An exposed β-strand poses a twofold chemical problem: its backbone needs hydrogen-bond partners in place of water, while the nonpolar side chains around it need a surface of matching shape. The bacterial nickel-type superoxide dismutase maturation protease presented such a site, bordered by loops bearing polar and charged groups. The starting design was an 82-residue minibinder that met it with a strand and neighbouring helices. All structures and binding outcomes described here were computed predictions, and none was measured experimentally.

Target sequence: MLKVTGESLSPLFMQGDYILVIKIPYFLRRLKPGDVVVFRHPAYGVMIKRLERFSEDGEELFVLGSHPESNDSRSFGPVPHHWVTGKVILRISR

Starting binder sequence: NPHARDFTSKNGLFELIPAMPDPNASPAEERARLRKVRRRVRRFRRRLERLARRYGEYARELNRQIAGLDDILAQVQAAIDQ

Backbone model:
């Protein structure tokens, strides 16, 4: 099993930050709480959020931003797994 | 920011994205950020390379990932040289 370690994967981003996103289906099928995911929301476009938990049937993700007021699952509900297009494996701060 | 941009590997395995563009970054500041990006991606590439040597039966998949990172690094280098 391939795991990337050593980098704090925080959804708190600052201007100038870069992220490296892996798009391999193997990793997208093995997401776990704490992973930072990239997905396309039909209303809001491409979003980057932390996976907090799965729905009971495992088919939806409850995702959170870094701020209490973030536009995330607290406002728009769970995200279907098939909207996920990538997982953040490195965050490179400015 | 006209200097911040996305990089996508040719094999589609990776994308490098400005998470929050900085509209006020100078070209010199952006080059410095990209040099940091290059260092961090190179470090991750070295980790994958070590894993590929250790886990021979996974080597094909890890080598695909290494090739993807090499393409990202080439694009980042081209942006630095611009």
């Amino acid at each position: 099993m391939l795991k990337v370690t050593g980098e704090s994967l925080s959804p708190l981003f600052m201007q100038g930050d870069y992220i490296l996103v892996i798009k391999i289906p193997y990793f997208l099928r093995r997401l776990k709480p704490g992973d930072v995911v990239v997905f396309r929301h039909p209303a809001y476009g491409v979003m980057i959020k932390r996976l907090e938990r799965f729905s009971e049937d495992g088919e939806e993700l409850f995702v959170l931003g870094s701020h209490p007021e973030s536009n995330d699952s607290r406002s728009f509900g769970p995200v279907p797994h098939h909207w996920v297009t990538g997982k953040v494996i490195l965050r490179i701060s400015r | 920011n006209p200097h911040a941009r996305d990089f996508t590997s040719k094999n589609g395995l990776f994308e490098l994205i400005p998470a929050m563009p900085d509209p006020n970054a100078s070209p010199a500041e952006e080059r410095a950020r990209l040099r940091k990006v290059r260092r961090r991606v190179r470090r991750f590439r070295r980790r994958l390379e070590r894993l590929a040597r250790r886990y021979g039966e996974y080597a094909r998949e890890l080598n695909r990932q290494i090739a993807g990172l090499d393409d990202i690094l080439a694009q980042v280098q081209a942006a630095i040289d611009q």

Each mutant was made from the best design so far and compared with it. Its substitutions, always in the binder, were carried forward only if predicted binding improved.

## Q65A

With Q65A, the binder was predicted to bind the target far less tightly. Q65, in the binder's second helix, had rested against target I24. Alanine may have been too short to reach it, but the mutant could not be placed reliably on the target, so its contacts were unknown.

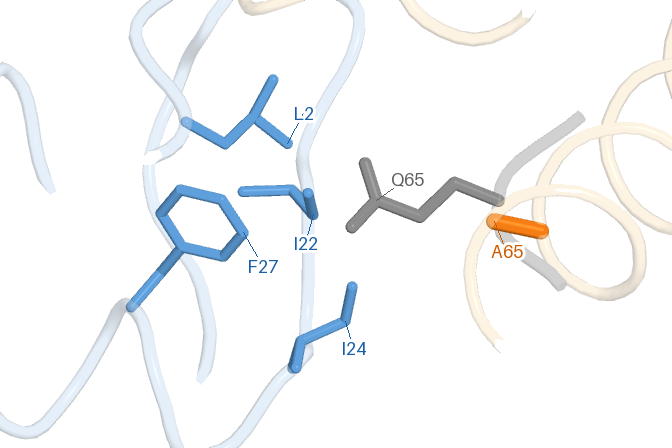
Q65A overlaid on the earlier pose near target L2, I22, I24 and F27, with the old side chain in gray, the new in orange and target residues in blue. In every panel, a dashed line is a polar contact in that particular model; the text goes by what most predictions agree on, which may be fewer bonds.

## L16M/P23Y/L48F

With L16M/P23Y/L48F introduced, the computed affinity fell. On the binder's strand, M16 kept leucine's contacts with target Y18 and L20 and added I19 and I92. Loop residue Y23 lost proline's faint contact with target Q15, while F48 in the first helix still met target L2. Elsewhere, binder M20 gained target F13, but binder A19 and Q65 lost target I19 and I24, respectively. The decline could not be assigned to one substitution.

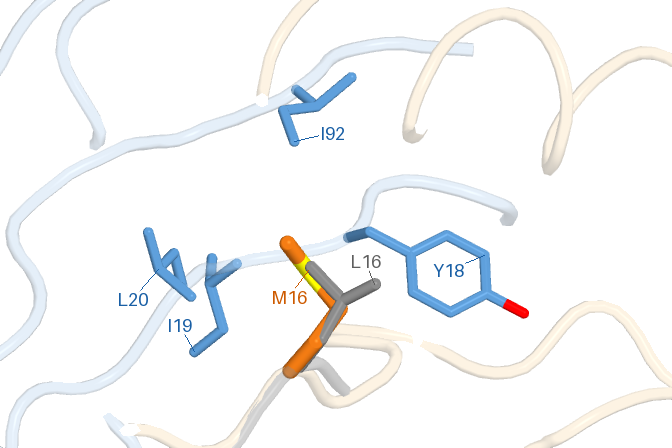
L16M with target Y18, I19, L20 and I92.

## L13I

Following L13I, the binder was expected to bind about as strongly as before. This loop residue kept its backbone hydrogen bond to target K23 and its contact with I24, and now also reached I22. Binder D22, however, lost its salt bridge to target R94. Either aliphatic isomer seemed to suit the position.

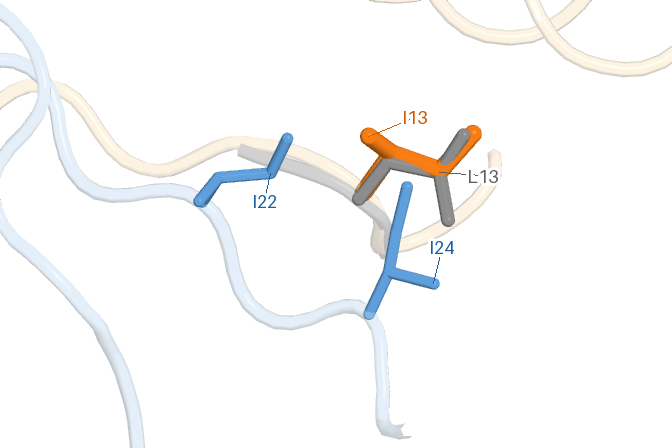
L13I beside target I22 and I24.

## E15F/M20Q/K36N

With E15F/M20Q/K36N, the modelled binder appeared to bind far less tightly. Strand residue E15 had formed a salt bridge with target K23, loop residue M20 had lain against target M14 and Q15, and K36 in the first helix had met target I92 and hydrogen-bonded to the backbone of S93 and R94. No dependable arrangement emerged for the mutant, and the effects of altered charge, polarity and reach could not be separated.

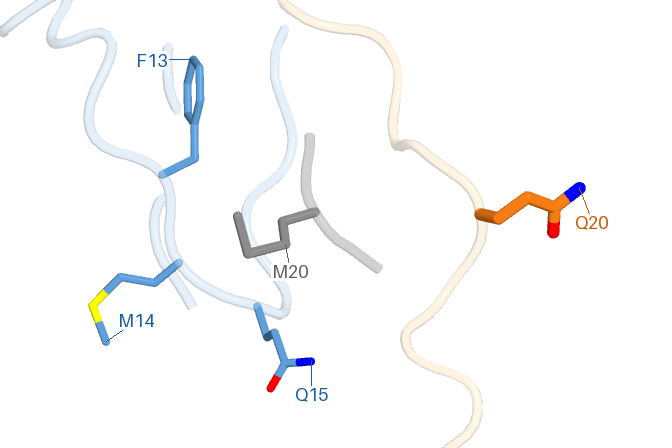
M20Q overlaid on the earlier pose, with target F13, M14 and Q15.

## L13D/M20G/R33F

With L13D/M20G/R33F introduced, the predicted affinity fell sharply. Binder L13 had contacted target I24, M20 had met target M14 and Q15, and R33 in the first helix had adjoined target G16 and R94. The mutant's placement was uncertain. A carboxylate beside nonpolar I24 or a loop loosened by glycine might have been costly, although neither was tested alone.

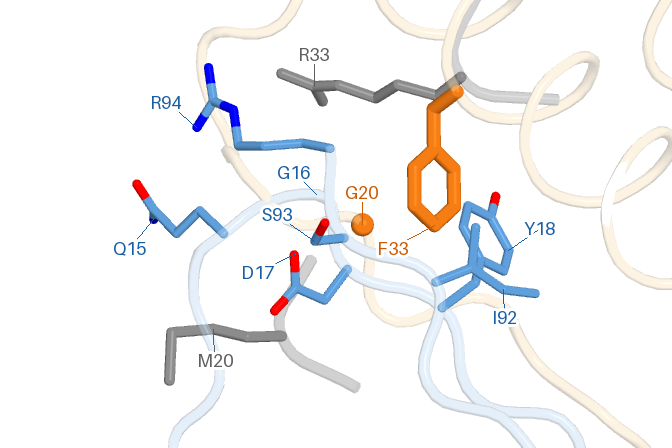
M20G and R33F overlaid on the earlier pose, with target Q15 to Y18 and I92 to R94.

## R33N

Following R33N, modelled binding was about as strong as before. Asparagine removed a positive charge from the vicinity of target R94, stayed in contact with that residue and hydrogen-bonded to the backbone of target G16. Binder M20 also gained target F13. These gains may have been offset at binder K36, which lost its contact with target I92 and its hydrogen bond to S93.

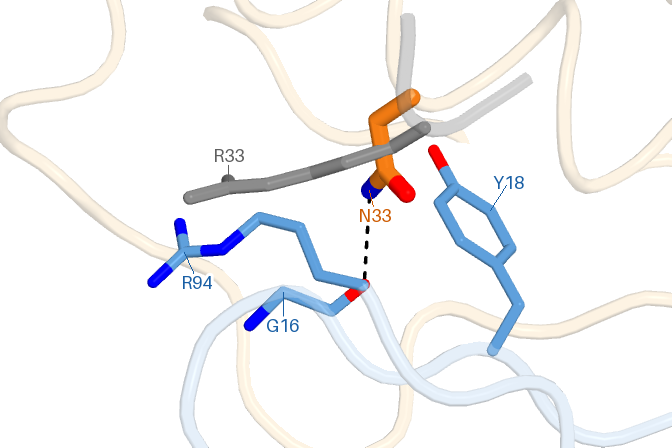
R33N with target G16, Y18 and R94.

## P18S

With P18S, the binder was predicted to bind much less tightly. P18, at the end of the binder's strand, had lain against target Y18, whereas the serine mutant had no well-defined binding mode. Proline both offers a nonpolar ring to an aromatic neighbour and restricts the backbone, and losing either property could have mattered.

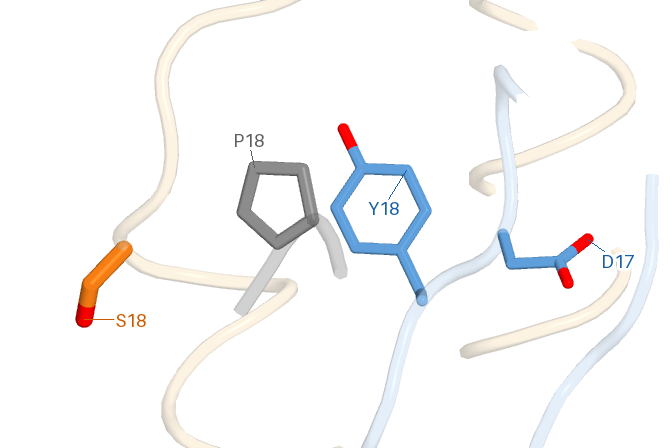
P18S overlaid on the earlier pose, with target D17 and Y18.

## F14I/E15V/R40L

With F14I/E15V/R40L introduced, the computed affinity held roughly steady. On the strand, F14 had touched target L20, I22 and I89, of which I14 kept only L20. Binder V15 preserved the backbone hydrogen bond to target V21, and L40 in the first helix still met target I92, but their predecessors' salt bridges to target K23 and E7 were gone. Those bridges seemed dispensable here, although new contacts, including binder Y58 with target Y26, may have compensated.

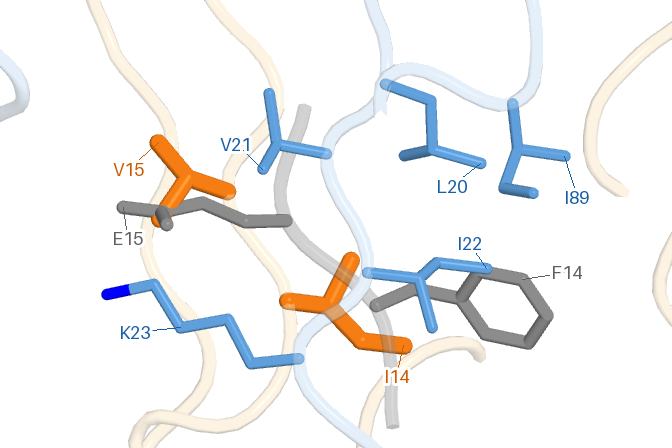
E15V and F14I with target L20, V21, I22, K23 and I89.

## F14I

Following F14I alone, the binder was expected to bind about as strongly as before. This time isoleucine kept target I22 and gave up L20 and I89. Binder F44 also lost target L20, while binder L13 and E15 settled against target K23 and binder Y58 reached target Y26. A smaller nonpolar side chain thus appeared adequate at position 14.

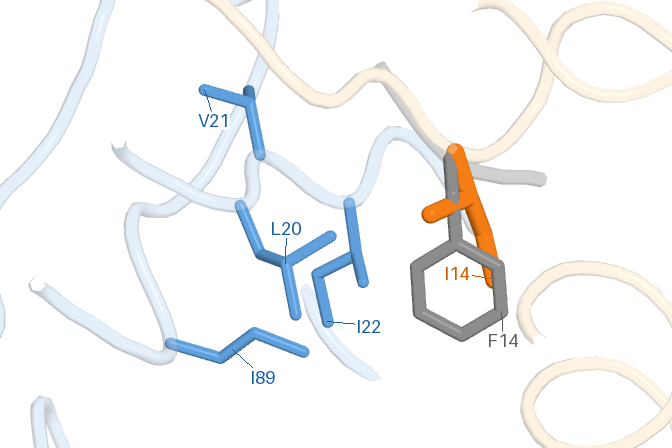
F14I with target L20, V21, I22 and I89.

## L13V/L16Y/I17T

With L13V/L16Y/I17T, the modelled binder appeared to bind far less tightly. Binder L13 had met target I24, L16 had met target Y18 and L20, and I17 had covered target I19 and V21 while pairing with the I19 backbone. No trustworthy complex was obtained. Hydroxyl groups and altered bulk may have suited this largely nonpolar stretch poorly, but no substitution could be singled out.

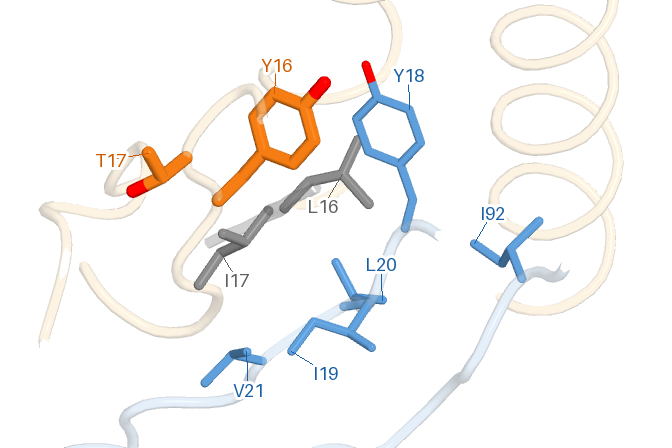
I17T and L16Y overlaid on the earlier pose, with target Y18 to V21 and I92.

## Q65V

With Q65V introduced, the predicted affinity dropped steeply. As with alanine, the mutant could not be positioned with any certainty. Nonpolar character alone apparently did not replace glutamine against target I24. Glutamine's length or its amide may have mattered, although that modest contact did not fully explain so large a loss.

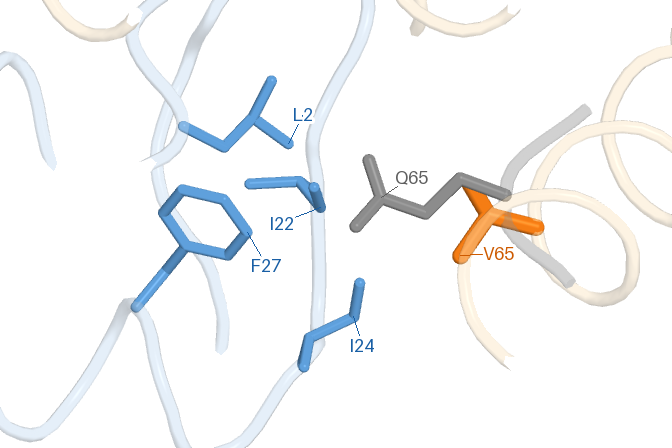
Q65V overlaid on the earlier pose, with target L2, I22, I24 and F27.

## V41I

Following V41I, the binder was predicted to bind far more strongly, and this mutant became the best design so far. In the first helix, V41 had only grazed target L90 and I92, and I41 made similarly faint contact with target L20 and I92. The contacts did not account for the gain. The extra methylene may have filled space between the helix and the target's sheet, or steadied the binder itself.

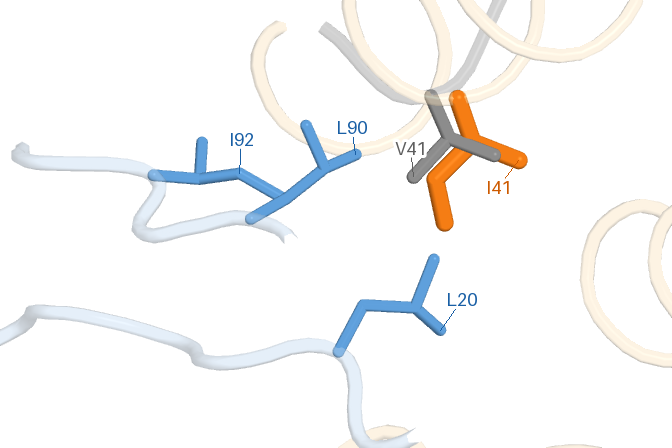
V41I with target L20, L90 and I92.

## M20K

With M20K added to the V41I design, modelled binding was far less tight. Methionine had contacted target M14 and Q15 and made a backbone hydrogen bond to G16, whereas lysine found no stable partner. The binder shifted, and its F14, A19 and R33 lost their packing against target I89, D17 and R94, respectively. In this background, the loop seemed unable to seat a lysine.

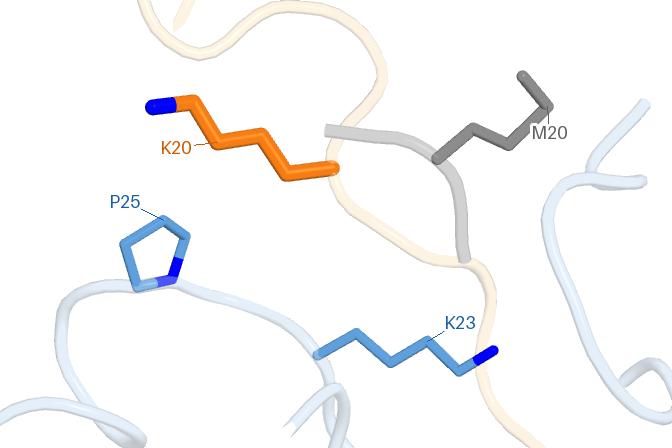
M20K with the earlier binder overlaid on the new pose, showing target K23 and P25.

## M20F

With M20F introduced, the computed affinity was essentially unchanged. Phenylalanine retained the contact with target Q15 and the backbone hydrogen bond to G16 but lost M14, and binder A19 lost target I19. A large uncharged side chain apparently sufficed to hold the loop in place.

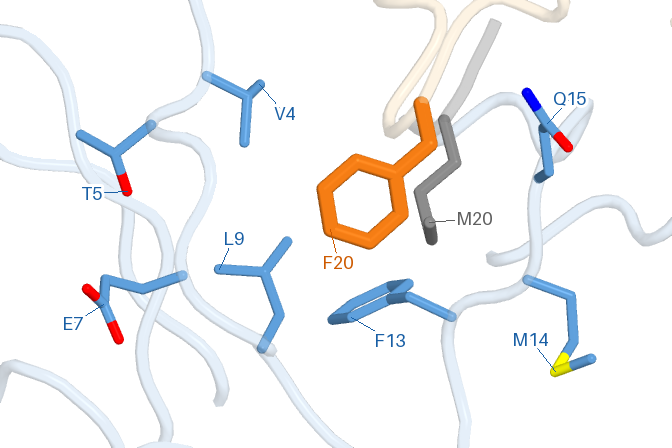
M20F with target V4, T5, E7, L9, F13, M14 and Q15.

## P23D

Following P23D, the binder was expected to bind more weakly. Proline had only brushed target Q15, and aspartate made no lasting contact. Farther away, binder A19 lost target I19 and binder F44 lost target L20. Proline may have helped indirectly by shaping its loop, an inference consistent with the earlier mutant containing P23Y.

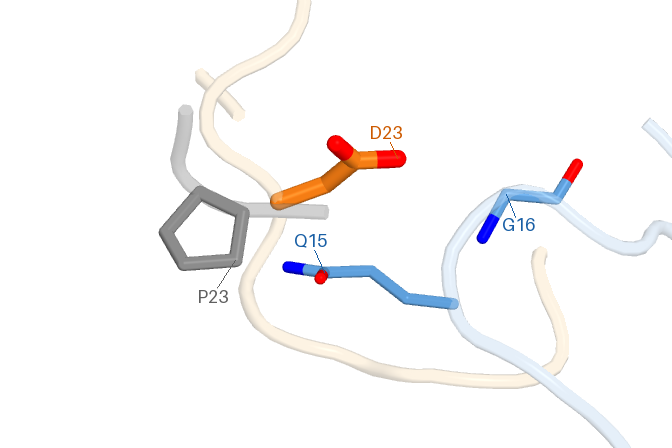
P23D with target Q15 and G16.

## L34R

With L34R, the binder was predicted to bind much less tightly. L34 in the first helix had rested against target Y18, which arginine scarcely reached. A compact nonpolar side chain probably covered the aromatic ring better than a flexible one whose charged end favoured water.

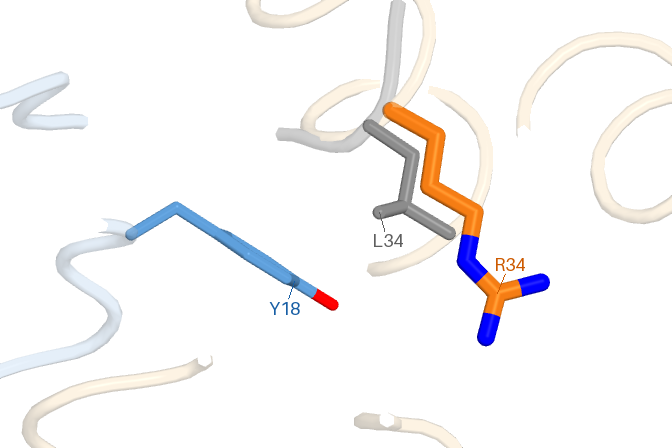
L34R beside target Y18.

## T8K/M20K/R33M

With T8K/M20K/R33M introduced, the predicted affinity rose, and all three substitutions were kept alongside V41I. Loop residue K8 lightly touched target M1, where threonine had lacked a regular partner. Binder K20 retained target M14, Q15 and the backbone hydrogen bond to G16, and added L9. Binder M33 gave up target G16 but lay against Y18, I92, S93 and R94, without arginine's like charge beside R94.

Since M20K alone had been strongly unfavourable, its effect evidently depended on its companions. Removing the charge at position 33 may have made another cation tolerable in this region, but neither R33M nor T8K was tested separately.

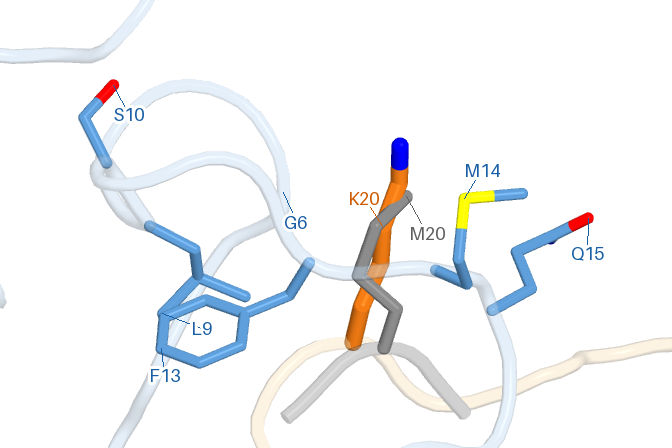
M20K with target G6, L9, S10, F13, M14 and Q15.

## The resulting design

The best design overall carried T8K/M20K/R33M/V41I. It was predicted to bind far more strongly than the starting design, and its interface was modelled with confidence.

Final binder sequence: NPHARDFKSKNGLFELIPAKPDPNASPAEERAMLRKVRRRIRRFRRRLERLARRYGEYARELNRQIAGLDDILAQVQAAIDQ

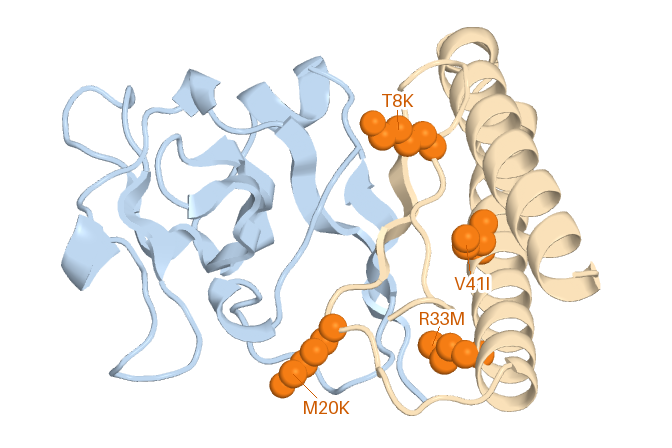
The whole final complex, with the target in pale blue, the binder in pale orange and side chains that differ from the start as orange spheres.

## What the predictions favoured

The predictions favoured a binder whose strand and flanking loops paired with the target's backbone, with binder residues 13, 15, 17, 19 and 20 hydrogen-bonded to target K23, V21, I19, D17 and G16, respectively. Nonpolar side chains accompanied this pairing: leucine or isoleucine at binder position 13, phenylalanine or isoleucine at 14, leucine at 16 and isoleucine at 17. Binder L16, P18, M33, L34 and V37 surrounded target Y18, to which binder E30 hydrogen-bonded, while binder F44 covered target L20, I89 and L90. Isoleucine was strongly preferred to valine at binder position 41, as was glutamine to alanine or valine at 65.

The changes to avoid, on this computed evidence, were serine in place of binder P18, aspartate in place of P23, arginine at 34 and, less certainly, polar groups along the strand's nonpolar contacts. The salt bridges of binder E15 and R40 appeared less essential. Position 20 accepted methionine or phenylalanine, but lysine was favoured only together with K8 and an uncharged M33, so charge near the target's loops was best judged in combination.